Editing a nanobody against a PqqD family chaperone

The target was a lasso peptide biosynthesis PqqD family chaperone from Streptomyces.

Target sequence: MSYSLAPHVAAAETDDGMVLLHETTGRYWMLNTTGAAVVRSLRQGKEVAEIVDELSARFSLDITRVTADVDALLKRLTEAGLVTR

Starting nanobody, numbered sequentially along the chain: QLQLQESGPGLVKPSETLSLTCTVSGGSVISDGYSNGWIRQPPGKGLEWIGHIFSSGRTNYNPSLENRVTISVDTSKNQFSLKLSSVTAADTAVYYCARGRRVNRVFWPFEVRGQGTLVTVSS

The predicted pose of the binder on its target:
């Protein structure tokens, strides 16, 4: 239905956003504040459409552009093994 | 070929400070677009992120360890270091240094890692 954080992925909040770490491989990634907001919302069980609506309203941004940016981020997170559908 | 190697004492007494050094070879410890960090694996557990330092000198630390962690750089020795204060047996782990290259503004990986060094906290 929507995306969720993959198994064995830990998240740690930072002043500049978030770190995601694979607990089994030790590979980790930094996310900026925007990326952290997306991941936080996924962890709360929000669907992609809801995340896009909230970000678009919150920052007064074009919803088409926000949709594209969120989709691109989710694609990269999926390719890295950090989220699943 | 850029390489990372951990060094430091393998045994640390409780309440003391764990101090490790990572030597960078095949590149500069400070390089634009690169950051250096530390992770660890306690015995029988998953890996845990400790923190990292940017080329600017700014740091991010795991909030669960924040008051105990200091990461710093020594450019004259081409090294970066970890200090973890007030250690307990829970800090026994294999410690790895790591390095990441920024590939975009939102999301970037730490792909290069040392071989790891075991630090035991014991009386």

All structures and outcomes below are a model's predictions, and real binding may differ.

Step 1. Phe54Asn replaced a CDR2 ring that rested on target Met30. The predicted outcome was a loss of affinity. Asn54 found no steady partner, probably because a short, polar side chain is a poor cover for methionine. The starting design remained the running best.

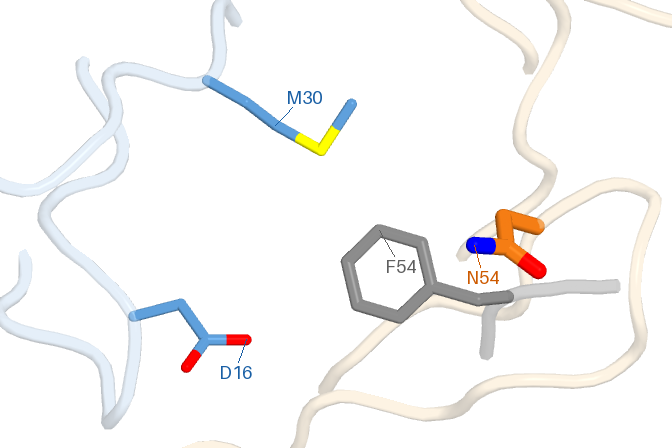
Phe54Asn near target Asp16 and Met30, with the old side chain gray, the new one orange and target residues blue. Dashes in these pictures mark polar contacts in a single prediction; the description keeps to bonds found in a majority of the models.

Step 2. Ser28Pro + Val106Leu changed a CDR1 serine with no steady target contact and a CDR3 valine that paired backbones with target Asn32 and touched Leu73. Introducing both brought a decline in predicted binding. The model could not place the variant reliably, leaving the cause unclear.

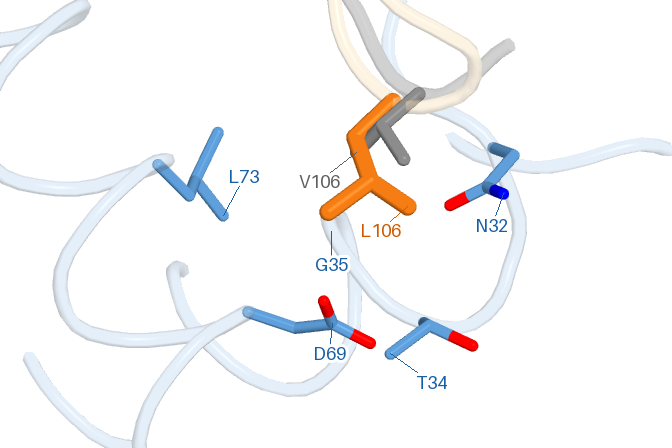
Val106Leu beside target Asn32, Thr34, Gly35, Asp69 and Leu73.

Step 3. Val106Leu alone lengthened that same side chain beside target Asn32 and Leu73. It greatly weakened predicted binding. Again no dependable pose emerged, suggesting that the starting loop did not readily accommodate leucine.

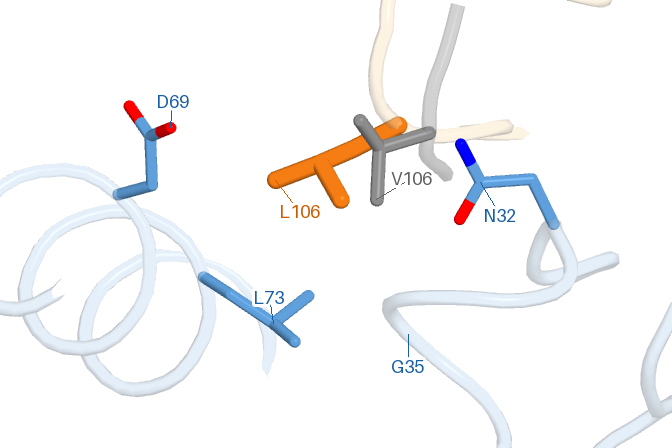
Val106Leu with target Asn32, Gly35, Asp69 and Leu73.

Step 4. Val106Leu + Phe107Tyr + Trp108Tyr took in the valine's next two CDR3 neighbors. Phe107 lay against target Trp29, Leu31, Arg76, Leu77, Ala80 and Leu82, while Trp108 covered target Met30 and bonded to its backbone. The predicted result was a gain of affinity, and this became the running best. Leu106 reached target Thr34, Gly35, Asp69 and Leu73, Tyr107 hydrogen-bonded to target Arg76, and Tyr108 kept the tryptophan's contacts. Given step 3, one or both tyrosines probably helped the leucine settle.

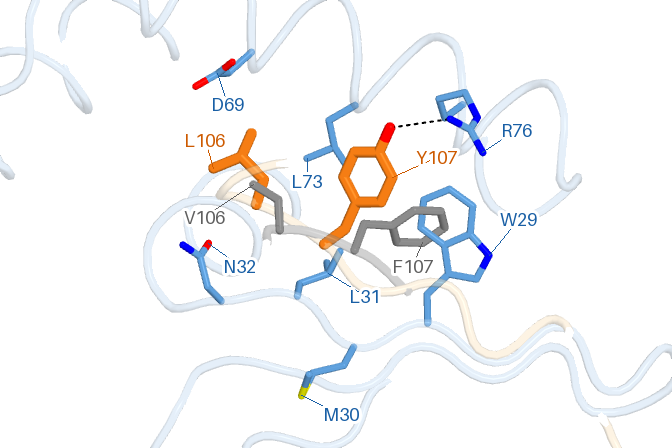
Phe107Tyr and Val106Leu among target Trp29, Asn32, Asp69, Leu73 and Arg76.

Step 5. Arg58Tyr + Ala98Ile + Tyr108Phe altered a CDR2 salt bridge to target Asp16 and CDR3 contacts with target Tyr28 and Met30, respectively. With these edits came a steep decline in modelled binding. No convincing complex formed, so the lost charge, added bulk and missing hydroxyl could not be judged separately.

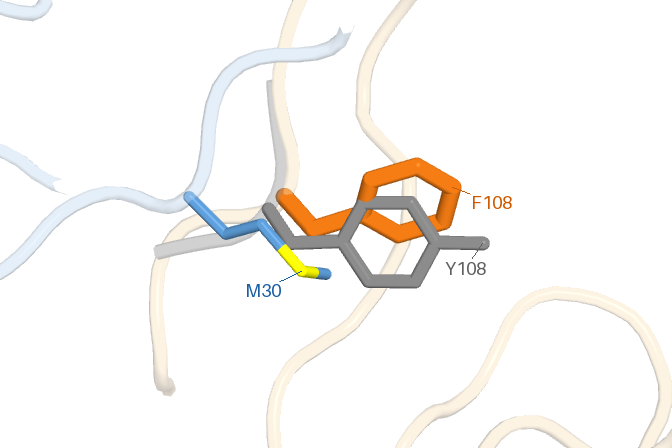
Tyr108Phe beside target Met30.

Step 6. Leu106Asp put a carboxylate where leucine nestled among target Thr34, Gly35, Asp69 and Leu73. It sharply weakened predicted binding. The pose was uncertain, but burying a negative charge near target Asp69 would likely be costly.

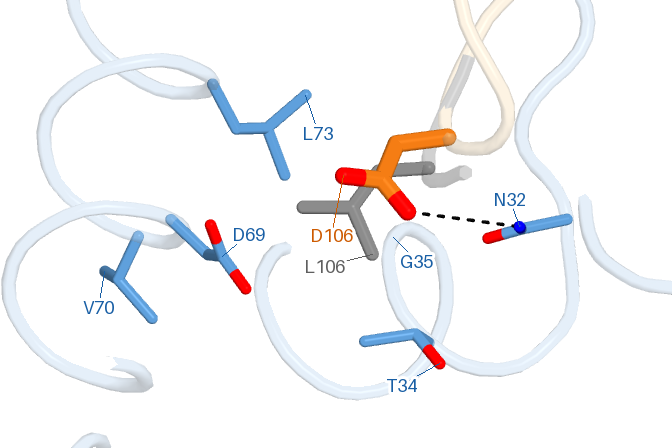
Leu106Asp among target Thr34, Gly35, Asp69, Val70 and Leu73.

Step 7. Val103Trp enlarged a CDR3 residue that only grazed target Arg76. The computed outcome was a loss of affinity. Trp103 leaned on that arginine, and binder Arg105 gained a salt bridge to target Asp69, so the contacts did not explain the loss.

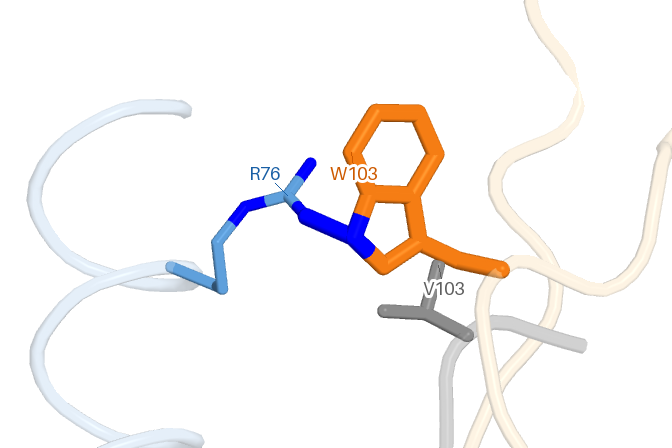
Val103Trp beside target Arg76.

Step 8. Ala98Leu extended an alanine at the base of CDR3 that touched target Tyr28. The edit produced no appreciable shift in predicted binding and was not kept. Leu98 met the same tyrosine, apparently gaining little from its extra size.

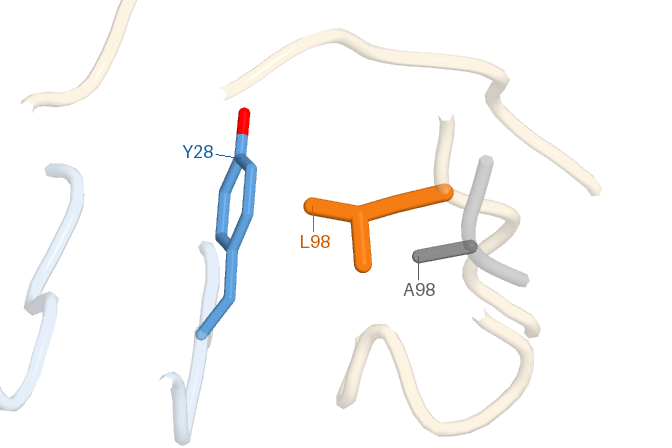
Ala98Leu beside target Tyr28.

Step 9. Tyr107Met replaced the ring that sat against target Trp29, Leu73 and Arg76 and hydrogen-bonded to the last. It weakened modelled binding. Methionine kept those neighbors without the bond, suggesting that the ring, its hydroxyl or both offered more than a flexible hydrophobic chain.

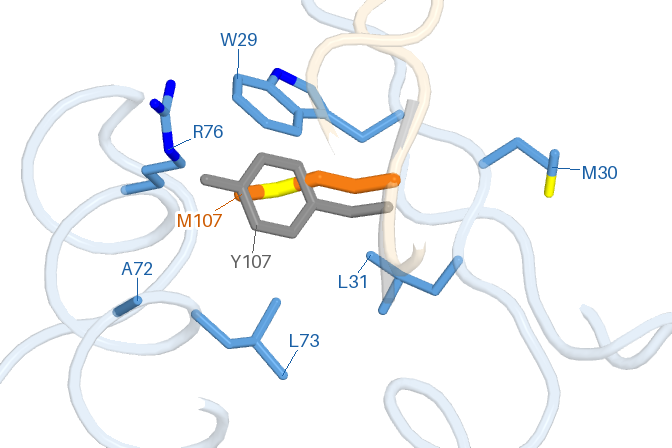
Tyr107Met among target Trp29, Leu31, Leu73 and Arg76.

Step 10. Arg58Tyr + Pro109Phe replaced the arginine paired with target Asp16 and a CDR3 proline resting on target Trp29. The prediction was a large loss of affinity. Tyr58 hydrogen-bonded to target Asp16 and Phe109 touched target Arg27 and Trp29, but binder Trp49 and His52 lost their hydrogen bonds to target Tyr28. Giving up the salt bridge or the proline's rigidity may have shifted the fit.

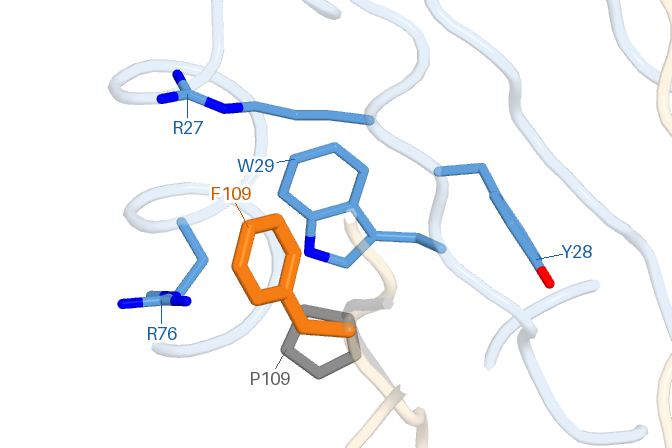
Pro109Phe near target Arg27, Tyr28, Trp29 and Arg76.

Step 11. Asn60Tyr enlarged a CDR2 residue that touched target Thr14 and hydrogen-bonded to Asp16. Introducing it gave a marked decline in predicted binding. Tyr60 lay against target Asp16 and Met30, while the bonds from binder Trp49 and His52 to target Tyr28 again disappeared. In this background, the ring may have displaced the neighboring interface.

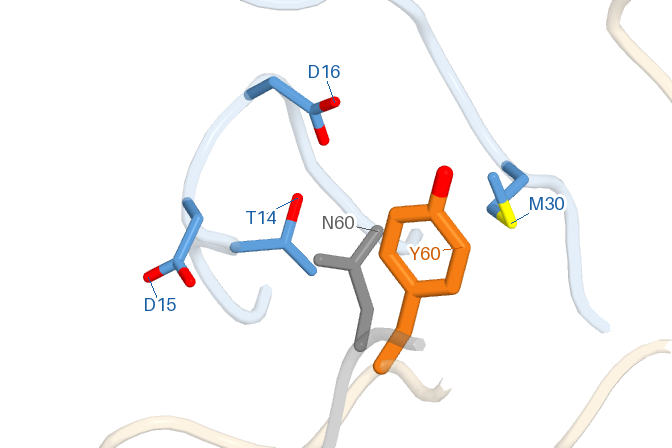
Asn60Tyr near target Thr14, Asp15, Asp16 and Met30.

Step 12. Tyr108Asn removed the ring covering target Met30. It greatly weakened expected binding, and no reliable pose was found. Asparagine could in principle make the same backbone bond, so the missing side-chain packing was the likelier cause.

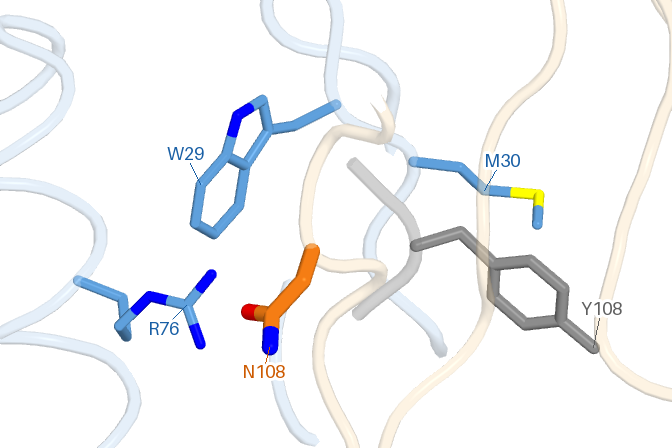
Tyr108Asn, laid onto the earlier design's pose, with target Trp29, Met30 and Arg76.

Step 13. Arg58Phe + Tyr108Glu + Phe110Trp changed the partners of target Asp16 and Met30, along with a CDR3 phenylalanine that held target Tyr28 through packing and a backbone bond. The predicted outcome was a severe loss of affinity. The variant could not be placed with confidence. Glutamate beside methionine was a plausible mismatch, though any of the edits could have contributed.

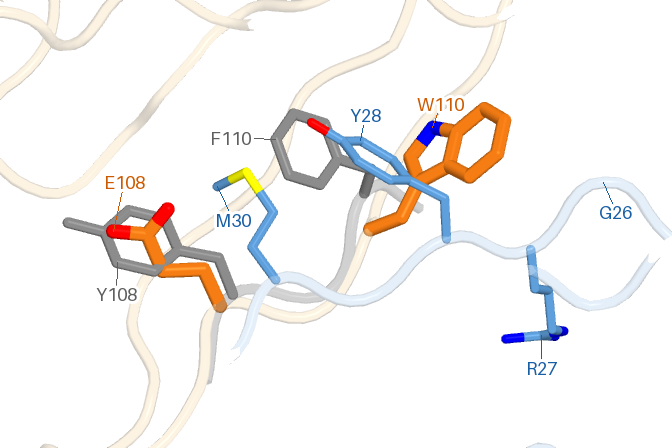
Phe110Trp and Tyr108Glu near target Gly26, Arg27, Tyr28 and Met30.

Step 14. Leu106His exchanged the leucine that bonded to the backbone of target Asn32 and sat between Gly35 and Leu73. What followed was a steep decline in computed binding. His106 merely brushed target Met30, Leu31 and Asn32, and binder Tyr107 lost touch with target Leu73. The polar ring seemed unable to occupy leucine's niche.

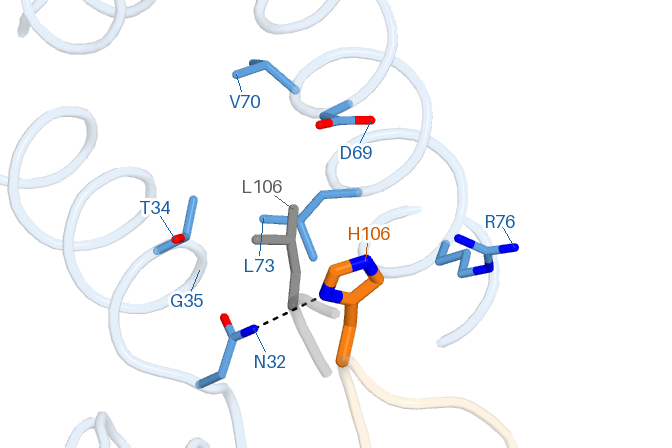
Leu106His among target Asn32, Thr34, Gly35, Asp69 and Leu73.

Step 15. Asn60Tyr + Pro109Glu changed the asparagine beside target Thr14 and Asp16 and the proline on target Trp29. The pair improved predicted binding and was carried into the running best. Glu109 stayed on target Trp29 and formed a salt bridge with Arg76, while Tyr60 spanned target Thr14, Asp16 and Met30, hydrogen-bonding to the aspartate. Only Glu109 distinguished this variant from step 11, so its charge pairing may have supported a pose that suited the tyrosine.

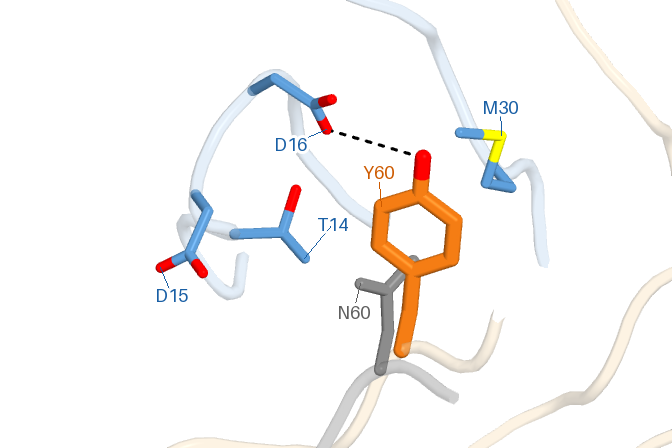
Asn60Tyr with target Thr14, Asp15, Asp16 and Met30.

Step 16. Ile30Ser + Ser55Asp + Asn104Ser changed CDR1 and CDR2 residues lacking steady target contacts, plus a CDR3 asparagine bonded to the backbone of target Asp69. The modelled result was a large loss of affinity. Ser104 no longer held that aspartate, a plausible cause, although the other edits might have disturbed their own loops.

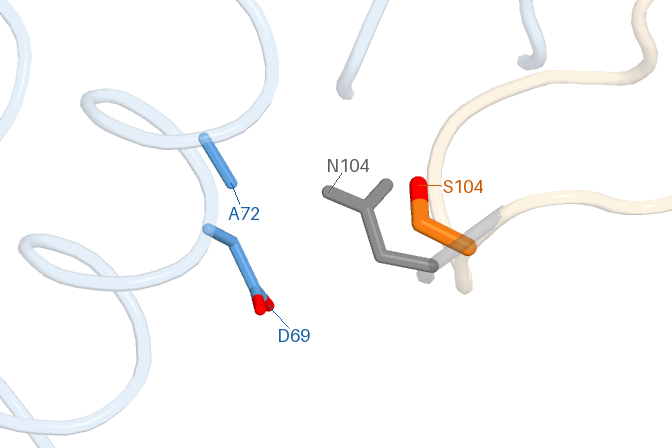
Asn104Ser near target Asp69 and Ala72.

Step 17. Ser35Gly trimmed a binder CDR1 residue that made no steady contact with the target. Introducing it brought an improvement in predicted binding, and it was kept. The glycine made no steady contact either, so any benefit was probably indirect, perhaps through extra room or backbone freedom.

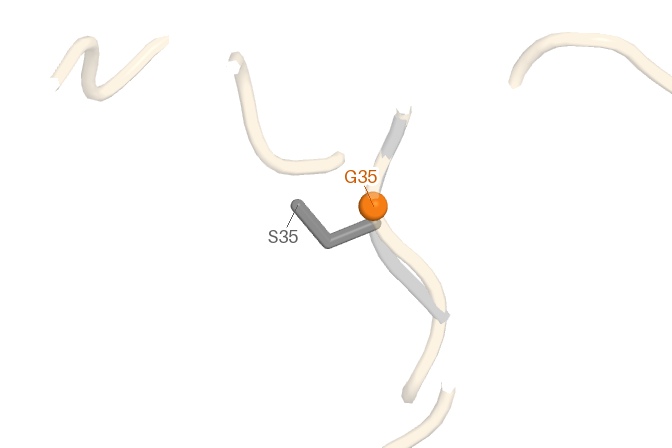
Ser35Gly, with no target residue close enough to be drawn.

The best design overall carried Ser35Gly + Asn60Tyr + Val106Leu + Phe107Tyr + Trp108Tyr + Pro109Glu and was predicted, with a confidently modelled interface, to bind far better than the start.

Final sequence: QLQLQESGPGLVKPSETLSLTCTVSGGSVISDGYGNGWIRQPPGKGLEWIGHIFSSGRTYYNPSLENRVTISVDTSKNQFSLKLSSVTAADTAVYYCARGRRVNRLYYEFEVRGQGTLVTVSS

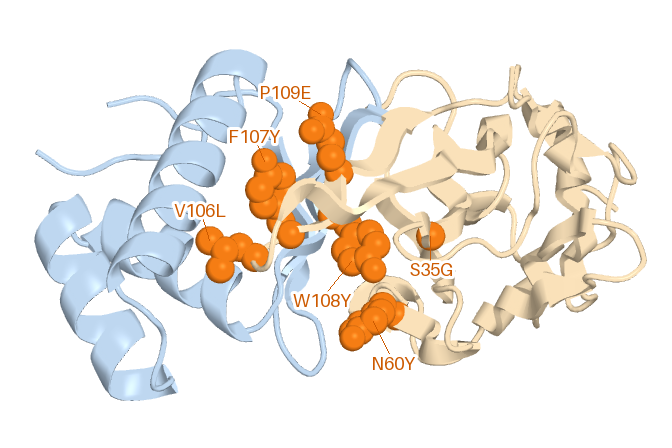
The final complex, with the target pale blue, the binder pale orange and side chains that differ from the start as orange spheres.

For this target, the predictions favored a CDR3 whose backbone at positions 106, 108 and 110 paired with target Asn32, Met30 and Tyr28. Leucine suited 106 when accompanied by tyrosines at 107, against target Trp29, Leu73 and Arg76, and at 108, over target Met30. Glutamate at 109, which finally bridged target Arg27 and Arg76, was favored together with tyrosine at 60, and glycine was preferred to serine at 35. The best design also retained Arg58 opposite target Asp16, Asn104 at target Asp69, Phe54 on target Met30, and Trp49, His52 and Phe110 around target Tyr28.

The predictions disfavored charged or polar residues at 106, loss of the rings at 54, 107 or 108, tryptophan at 103, and variants that broke the side-chain hydrogen bonds to target Tyr28. They also argued against adding Leu106 or Tyr60 without their companion edits.